# Substitutions in a nanobody against a Deinococcus DsbD N-terminal domain protein

The nanobody covers a patch of β-strands and an adjoining loop on the thiol:disulfide interchange protein DsbD N-terminal domain-containing protein from Deinococcus. The patch mixes nonpolar and aromatic side chains with charged ones.

Target sequence, possibly one domain of the protein: MIPALLLAATLGGAPSVPALTVSVRPPPGVGFNVRGPSLITVQAGTYRREFPLTGVPDPTYPDAFRAVRPLSVRLPARVRGPVTLHAHLFLCDRVSGVCTVQEHTRRVTLKAGTTVPVVLQLPAER

Starting nanobody: EVQLVESGGGLVQAGGSLRLSCVASGITVSTTALAWYRQPPGNERDWVATILFSVTLYADSVKGRFTVSRDNAKNTLYLQMNSLEPEDTATYYCWDYKRKIWGQGTLVTVSS

The two are predicted to dock like this:
């Protein structure tokens, strides 16, 4: 006889498969400002959550991360269908020393039981 | 026109507390990436804290002592500074990342 606790743990759908992953690819020479909370906001109807991005340190350039780790987004099962991603990205150009904030929007459709991959390829800024 | 106006600076003894205000016009503080910086006398501006939506970041030197908050009805950003030390002596500025606009600053002097 399988205990009900074990069945309840296996039925918690949101923890087993993320709804989406988000990867951010900056142009060459651009890192992520360590002083800025780069984040992805997920919005679907009344649902809204902010997901900070985790930076990858650069030992030779302490003021900017060289990359951000892919974000795995887990959402309540009731969040289905179309969602909007808003990215607020704190960027620094290592050559010019200029730091900015870029805002990007992406719309995706969630599918039950699968992970939707999202790649934000950032354009070069003047 | 976007403007940021800091206030609340003054003289305080070490170990004391002070709350700074940054009143904004022409932007909405609840949706704008904003920061506190400080400039110690004779030195460059140093980053203190950043806020965007519900996410905050702090410089290591102020973590656990300083807190950023907002009052959306007053369109005002706050910096609550506790356990002040003499090295916190500086002119404090708020900063709008997107528009690259500084406030005029407010002086904080912490005496030993």
């Amino acid at each position: 006889m399988i205990p009900a606790l074990l069945l309840a743990a296996t039925l918690g759908g949101a923890p087993s498969v993320p709804a989406l992953t988000v990867s951010v690819r900056p142009p060459p020479g651009v890192g992520f400002n360590v002083r800025g909370p780069s984040l992805i906001t997920v919005q679907a109807g009344t649902y809204r959550r902010e997901f900070p991005l985790t930076g990858v340190p650069d030992p030779t350039y302490p003021d900017a991360f060289r990359a951000v780790r892919p974000l795995s987004v887990r959402l309540p099962a009731r969040v289905r269908g179309p969602v909007t991603l808003h990215a607020h990205l704190f960027l620094c150009d290592r050559v010019s020393g200029v730091c900015t904030v870029q805002e990007h929007t992406r719309r995706v459709t969630l599918k039950a039981g699968t992970t939707v991959p999202v790649v934000l390829q950032l354009p070069a800024e003047r | 026109e976007v403007q940021l106006v800091e206030s609340g600076g003054g003289l305080v003894q070490a170990g004391g507390s002070l709350r700074l205000s940054c009143v904004a016009s022409g932007i909405t503080v609840s949706t704008t990436a904003l920061a506190w910086y400080r400039q110690p006398p004779g030195n460059e501006r140093d980053w203190v804290a950043t806020i965007l939506f519900s996410v905050t970041l702090y410089a290591d030197s102020v973590k656990g002592r300083f807190t950023v908050s907002r009052d959306n009805a007053k369109n005002t950003l706050y910096l609550q500074m506790n356990s002040l030390e003499p090295e916190d002596t500086a002119t404090y500025y708020c900063w709008d990342y997107k528009r690259k606009i500084w406030g005029q600053g407010t002086l904080v002097t912490v005496s030993s």

Numbering is sequential along each chain, not by an antibody scheme. The structures and the direction of every change in binding are computational predictions, unconfirmed by experiment.

The target's loop supplies R35, G36 and P37, and its strands supply L39, P52, H88, F90 and V101, along with charged R48, E50 and E103. Most starting contacts come from the binder's CDR2, through T50, L52, F53, S54, V55 and L57. Elsewhere, binder A33 and Y97 touch target F90, framework W47 rests against target R35, and binder K98 pairs with target E103. Each variant is built on the running best and compared with it.

## T32S and L52F

With T32S in CDR1 and L52F in CDR2, the variant ranks higher than the start. Binder position 32 has no stable target contact before or after. Leucine at 52 touches target L39, H88 and F90, and phenylalanine adds P37. The broader ring plausibly covers this largely nonpolar patch better, although neither substitution is tested alone. Binder S54 loses its hydrogen bonds to target E50, and binder V55 leaves target L39. Both substitutions carry forward.

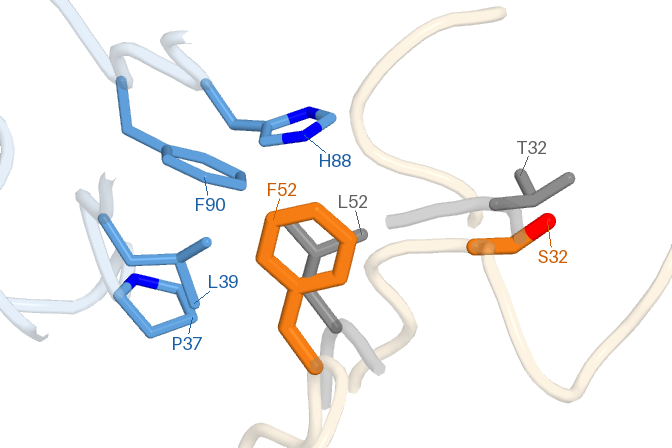
L52F and T32S with target P37, L39, H88 and F90, showing old side chains in gray, new ones in orange and target residues in blue. Each close-up shows one of several predicted models, with close polar atoms joined by dashes; the description keeps to bonds found in a majority of the models.

## F53T

Predicted affinity falls sharply with F53T in CDR2. In the running best, the phenylalanine lies against target L39, T41 and E50; with threonine, the binder cannot be placed reliably. A short, polar side chain probably cannot span that surface. F53 stays.

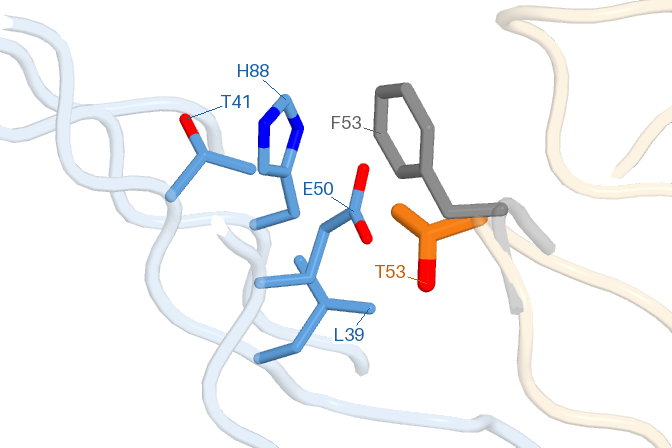
F53T laid onto the earlier design's pose, with target L39, T41, E50 and H88.

## F53M

Methionine at the same position, F53M, is superior by the score. It keeps target L39 and E50 and trades T41 for H88, while binder S54 regains its backbone and side-chain hydrogen bonds to target E50. A long, flexible side chain may preserve nonpolar contact while letting its neighbor settle. This becomes the running best.

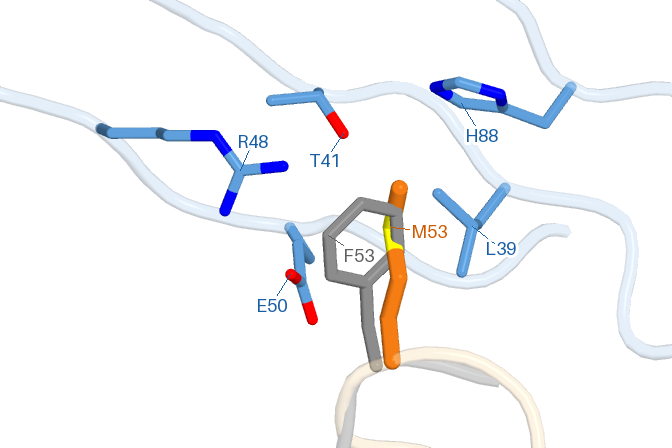
F53M with target L39, T41, R48, E50 and H88.

## T50E and K100Y

Combining T50E in CDR2 with K100Y in CDR3 gives a variant that ranks far lower. In the running best, binder T50 hydrogen-bonds to the backbone of target R35 and touches P37, while binder K100 bonds to the backbone of target C99. The variant has no dependable modelled arrangement. A longer, charged side chain may fit poorly against the target loop, but either substitution could be responsible, and neither is kept.

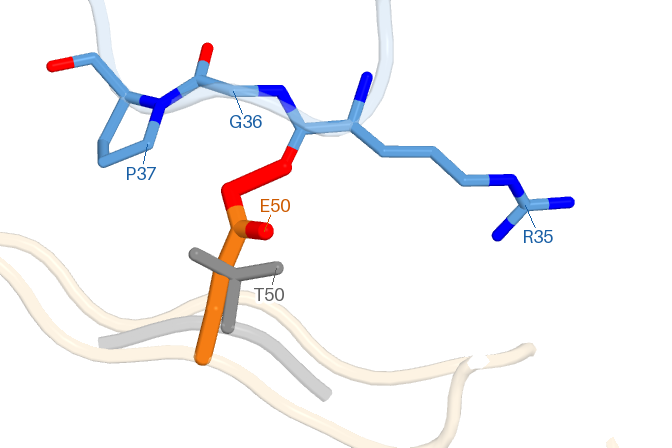
T50E with target R35, G36 and P37.

## V55I and K98I

The variant carrying V55I in CDR2 and K98I in CDR3 is expected to be a weaker binder. Isoleucine at 55 adds target L39 to valine's contacts with P37 and P52. At binder position 98, a salt bridge to target E103 gives way to nonpolar contact with V101, and binder K100 loses its bond to target C99. The added packing may not repay the lost charge pair. Both are dropped.

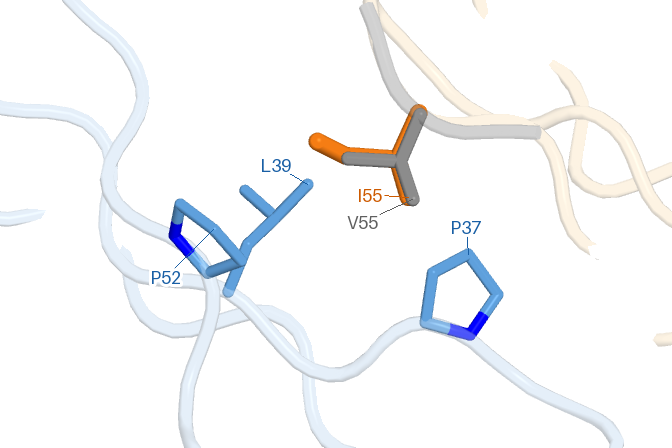
V55I with target P37, L39 and P52.

## M53Y

M53Y leaves predicted affinity about level. Tyrosine retains target L39 and E50, gives up H88, and both touches and hydrogen-bonds to R48. Binder S54 loses its backbone bond to target E50. Gains and losses appear to cancel, and the running best keeps methionine.

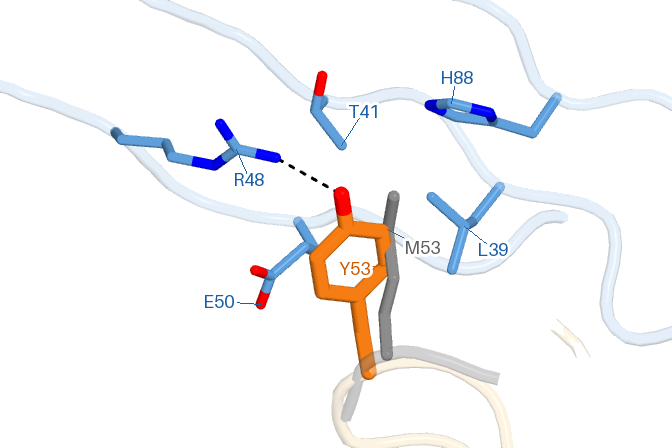
M53Y with target L39, R48, E50 and H88.

## V55M and K100I

Together, V55M and K100I are inferior by the score. Methionine at 55 reaches target L39 as well as P37 and P52, much as isoleucine does. Isoleucine at 100 has no side-chain donor to replace lysine's bond to target C99, and makes no lasting contact. Again, extra contact at 55 accompanies a lower rank, though the pairing obscures the cause. Neither carries forward.

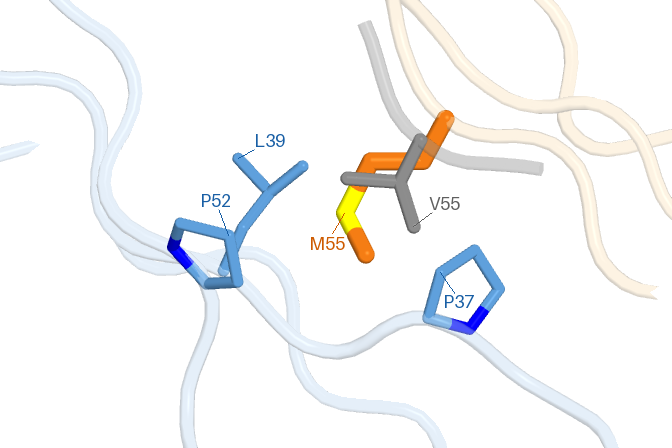
V55M with target P37, L39 and P52.

## M53R

M53R ranks far below the running best. Methionine's packing against target L39, E50 and H88 is replaced by a salt bridge to E50 and a hydrogen bond to H88, with the new positive charge close to target R48. Repulsion and lost nonpolar contact probably outweigh the new bonds: a salt bridge has to be judged with its surroundings. M53 remains.

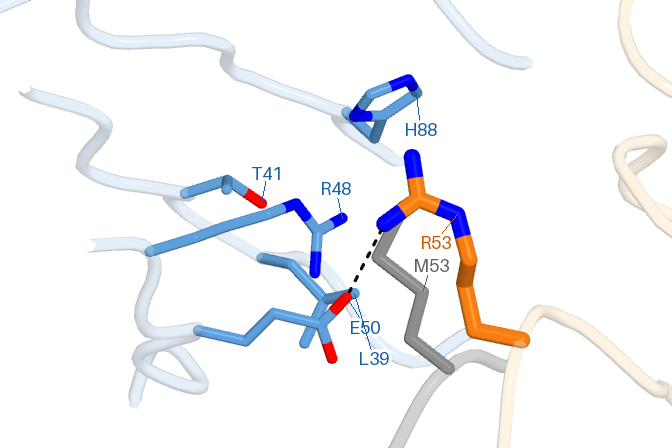
M53R with target L39, R48, E50 and H88.

## K100A

Trimming the CDR3 lysine with K100A leaves the rank essentially unchanged. The hydrogen bond to the backbone of target C99 disappears, and alanine makes no stable contact. That bond therefore seems to contribute little, making its loss a poor explanation for the earlier paired results. The running best retains K100.

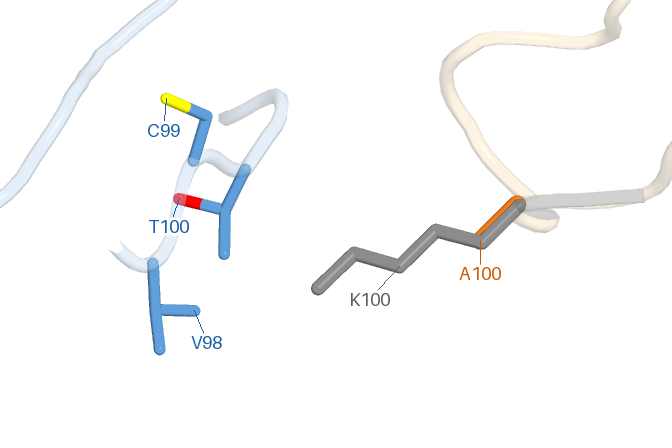
K100A with target V98, C99 and T100.

## S30G and Y97F

Predicted affinity rises with S30G in CDR1 and Y97F in CDR3. Neither residue at binder position 30 contacts the target consistently. In the running best, binder Y97 touches target F90 and hydrogen-bonds to the R35 backbone. Phenylalanine loses that bond but lies against target R35, G36 and F90. Removing the hydroxyl may let the ring fit the loop more closely, although glycine could also help by altering CDR1's shape. Both join the running best.

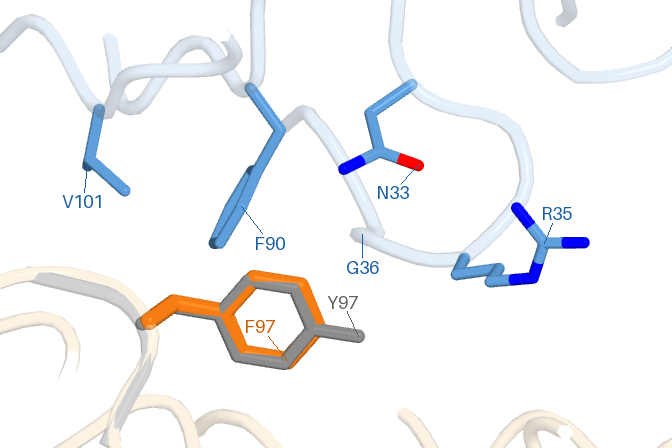
Y97F with target N33, R35, G36, F90 and V101.

## L57Y

With L57Y in CDR2, the nanobody is expected to be a much weaker binder. Leucine lies along target R35, G36 and P37, whereas tyrosine holds only P37. Binder V55 gains contact with target P52, apparently too little to compensate. The rigid ring seems less able to follow the loop, and L57 stays.

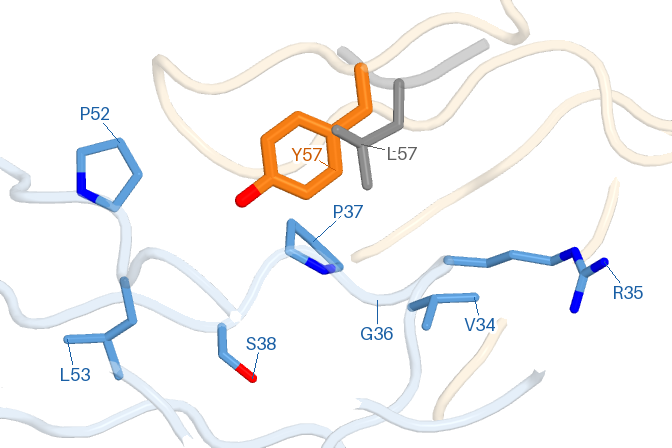
L57Y with target R35, G36, P37 and P52.

## F52W and M53R

The pair F52W and M53R is far inferior by the score. Tryptophan keeps phenylalanine's partners, target P37, L39, H88 and F90. Arginine touches target L39 and forms a salt bridge with E50, but lacks methionine's H88 contact and again sits near R48. Binder L57 also loses target G36. M53R alone causes a large predicted drop, so this says little about tryptophan. Both are discarded.

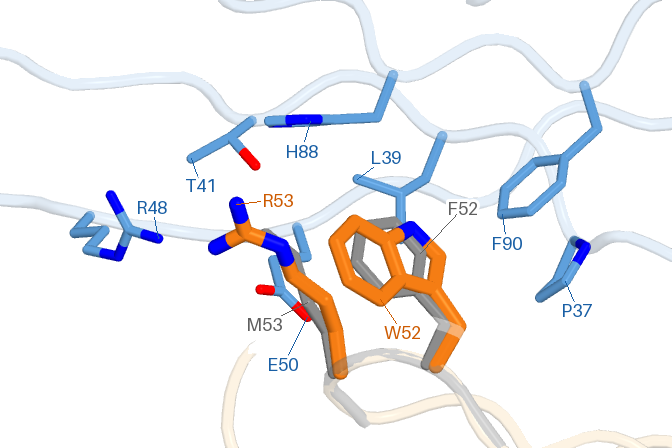
F52W and M53R with target P37, L39, R48, E50, H88 and F90.

## F52H and S54R

Predicted affinity falls steeply under F52H and S54R. The smaller, more polar histidine keeps target P37, H88 and F90 but loses L39. Arginine only grazes target E50, where serine hydrogen-bonds through both backbone and side chain, and binder F97 loses target G36. Poorer packing and missing bonds could each contribute. The running best stands.

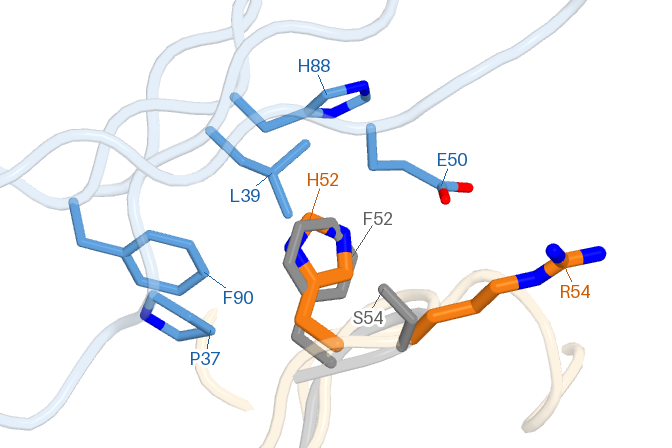
F52H and S54R with target P37, L39, E50, H88 and F90.

## F52Y and S54Y

Tyrosines at the same positions, F52Y and S54Y, rank far lower. Binder Y52 keeps phenylalanine's contacts and adds a hydrogen bond to target H88. Binder Y54 replaces serine's bonds with one to the backbone of target E50, and rests against E50 and P52. Binder M53 loses target H88. These contacts do not readily explain so large a drop, though losing serine's bonding geometry may matter. Neither tyrosine is kept.

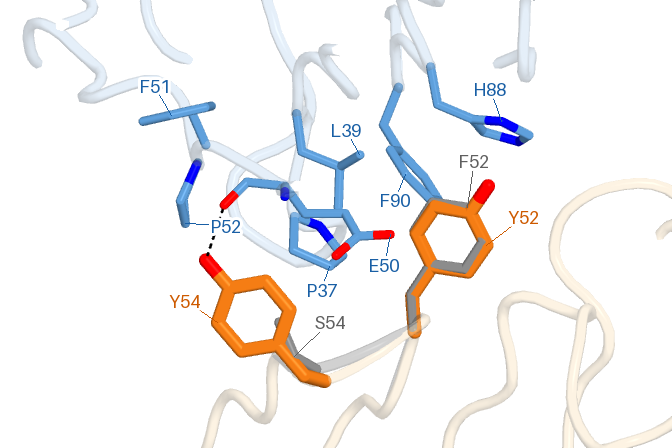
F52Y and S54Y with target P37, L39, E50, P52, H88 and F90.

## T50Y and M53E

A much weaker binder is expected from T50Y with M53E. Its position on the target is uncertain, so only the old contacts offer clues. Tyrosine may be too bulky where threonine meets target R35 and P37, and glutamate would put a negative charge where methionine touches target L39 and acidic E50. The effects cannot be separated, and both substitutions are dropped.

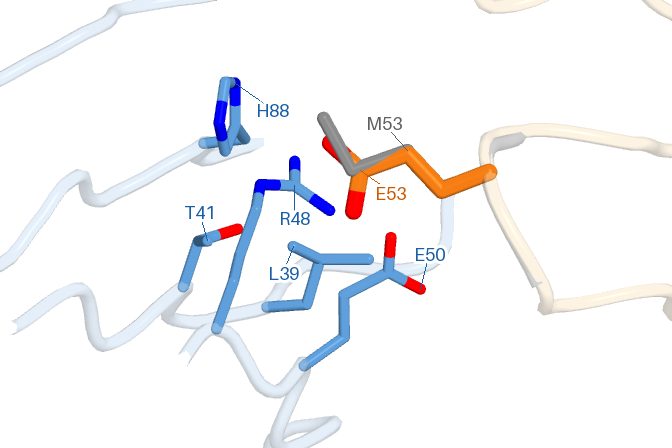
M53E laid onto the earlier design's pose, with target L39, R48, E50 and H88.

## F52M

On its own, F52M ranks far lower. Phenylalanine spans target P37, L39, H88 and F90, while the methionine variant yields no trustworthy placement. Nonpolar character alone seems insufficient here. Since leucine supports a defined interface in the starting design, shape probably matters too, and an unbranched, flexible chain may fill the site poorly. F52 stays.

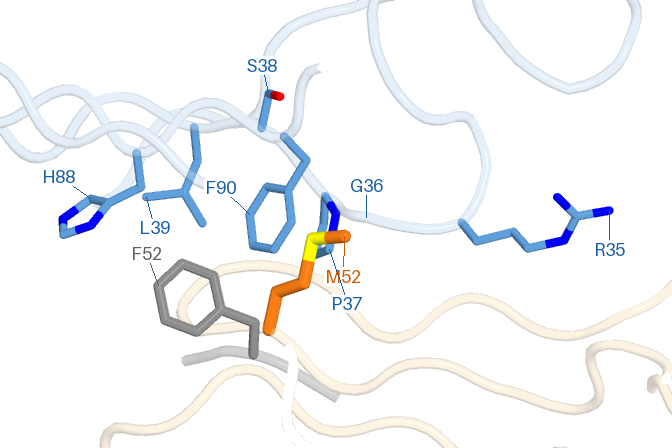
F52M laid onto the earlier design's pose, with target P37, L39, H88 and F90.

## L57W

L57W brings a large fall in predicted affinity. Tryptophan hydrogen-bonds to the backbone of target V34 but gives up leucine's contacts with R35, G36 and P37. Binder V55 gains target L39 and P52, while binder M53 loses target L39. As with tyrosine, a large ring appears to spoil the fit along the loop. Leucine is retained.

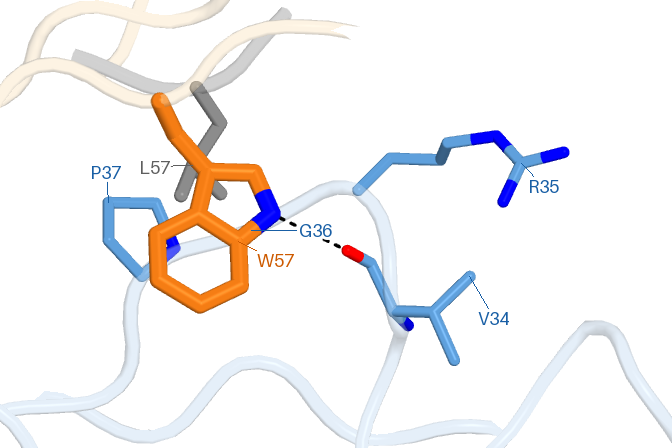
L57W with target V34, R35, G36 and P37.

## The final design: S30G, T32S, L52F, F53M and Y97F

The overall best carries these five substitutions, ranks far higher than the start, and has a confidently predicted interface.

Final sequence: EVQLVESGGGLVQAGGSLRLSCVASGITVGTSALAWYRQPPGNERDWVATIFMSVTLYADSVKGRFTVSRDNAKNTLYLQMNSLEPEDTATYYCWDFKRKIWGQGTLVTVSS

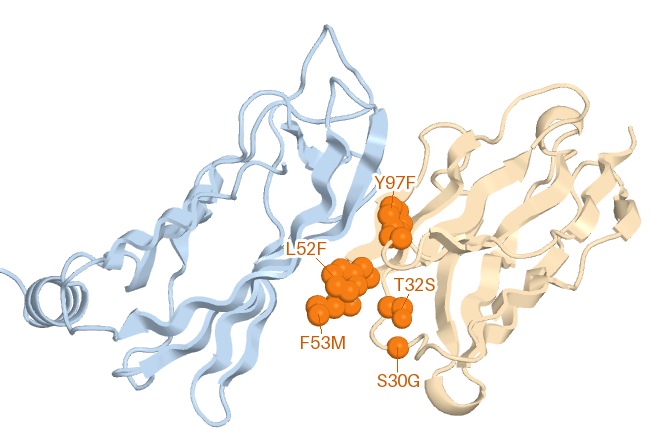
The final complex, with the target in pale blue, the binder in pale orange and side chains that differ from the start as orange spheres.

## What this target wants from a binder

The predictions favor a closely fitted, largely nonpolar CDR2. At binder position 52 they favor phenylalanine across target P37, L39, H88 and F90; methionine fares much worse, and other rings are tested only in pairs. Position 53 suits a large, uncharged side chain, with methionine and tyrosine about equal. Position 57 prefers leucine along target R35, G36 and P37.

Small polar residues accompany this packing: binder T50 bonds to the backbone of target R35, and binder S54 to target E50. Every variant enlarging either ranks far lower, though always with a second substitution present.

In CDR3, the best design has F97 against the target loop and F90, and K98 paired with target E103, while binder K100 appears dispensable. Binder A33, W47 and V55 add supporting contacts. The separate contributions of binder G30, S32 and F97 are unresolved.

The predictions argue against threonine or arginine at 53, against bulky rings at 57 and, more tentatively, against enlarging 55 or removing the charge at 98. On this surface, they disfavor giving up well-fitted nonpolar contact for a new hydrogen bond or salt bridge.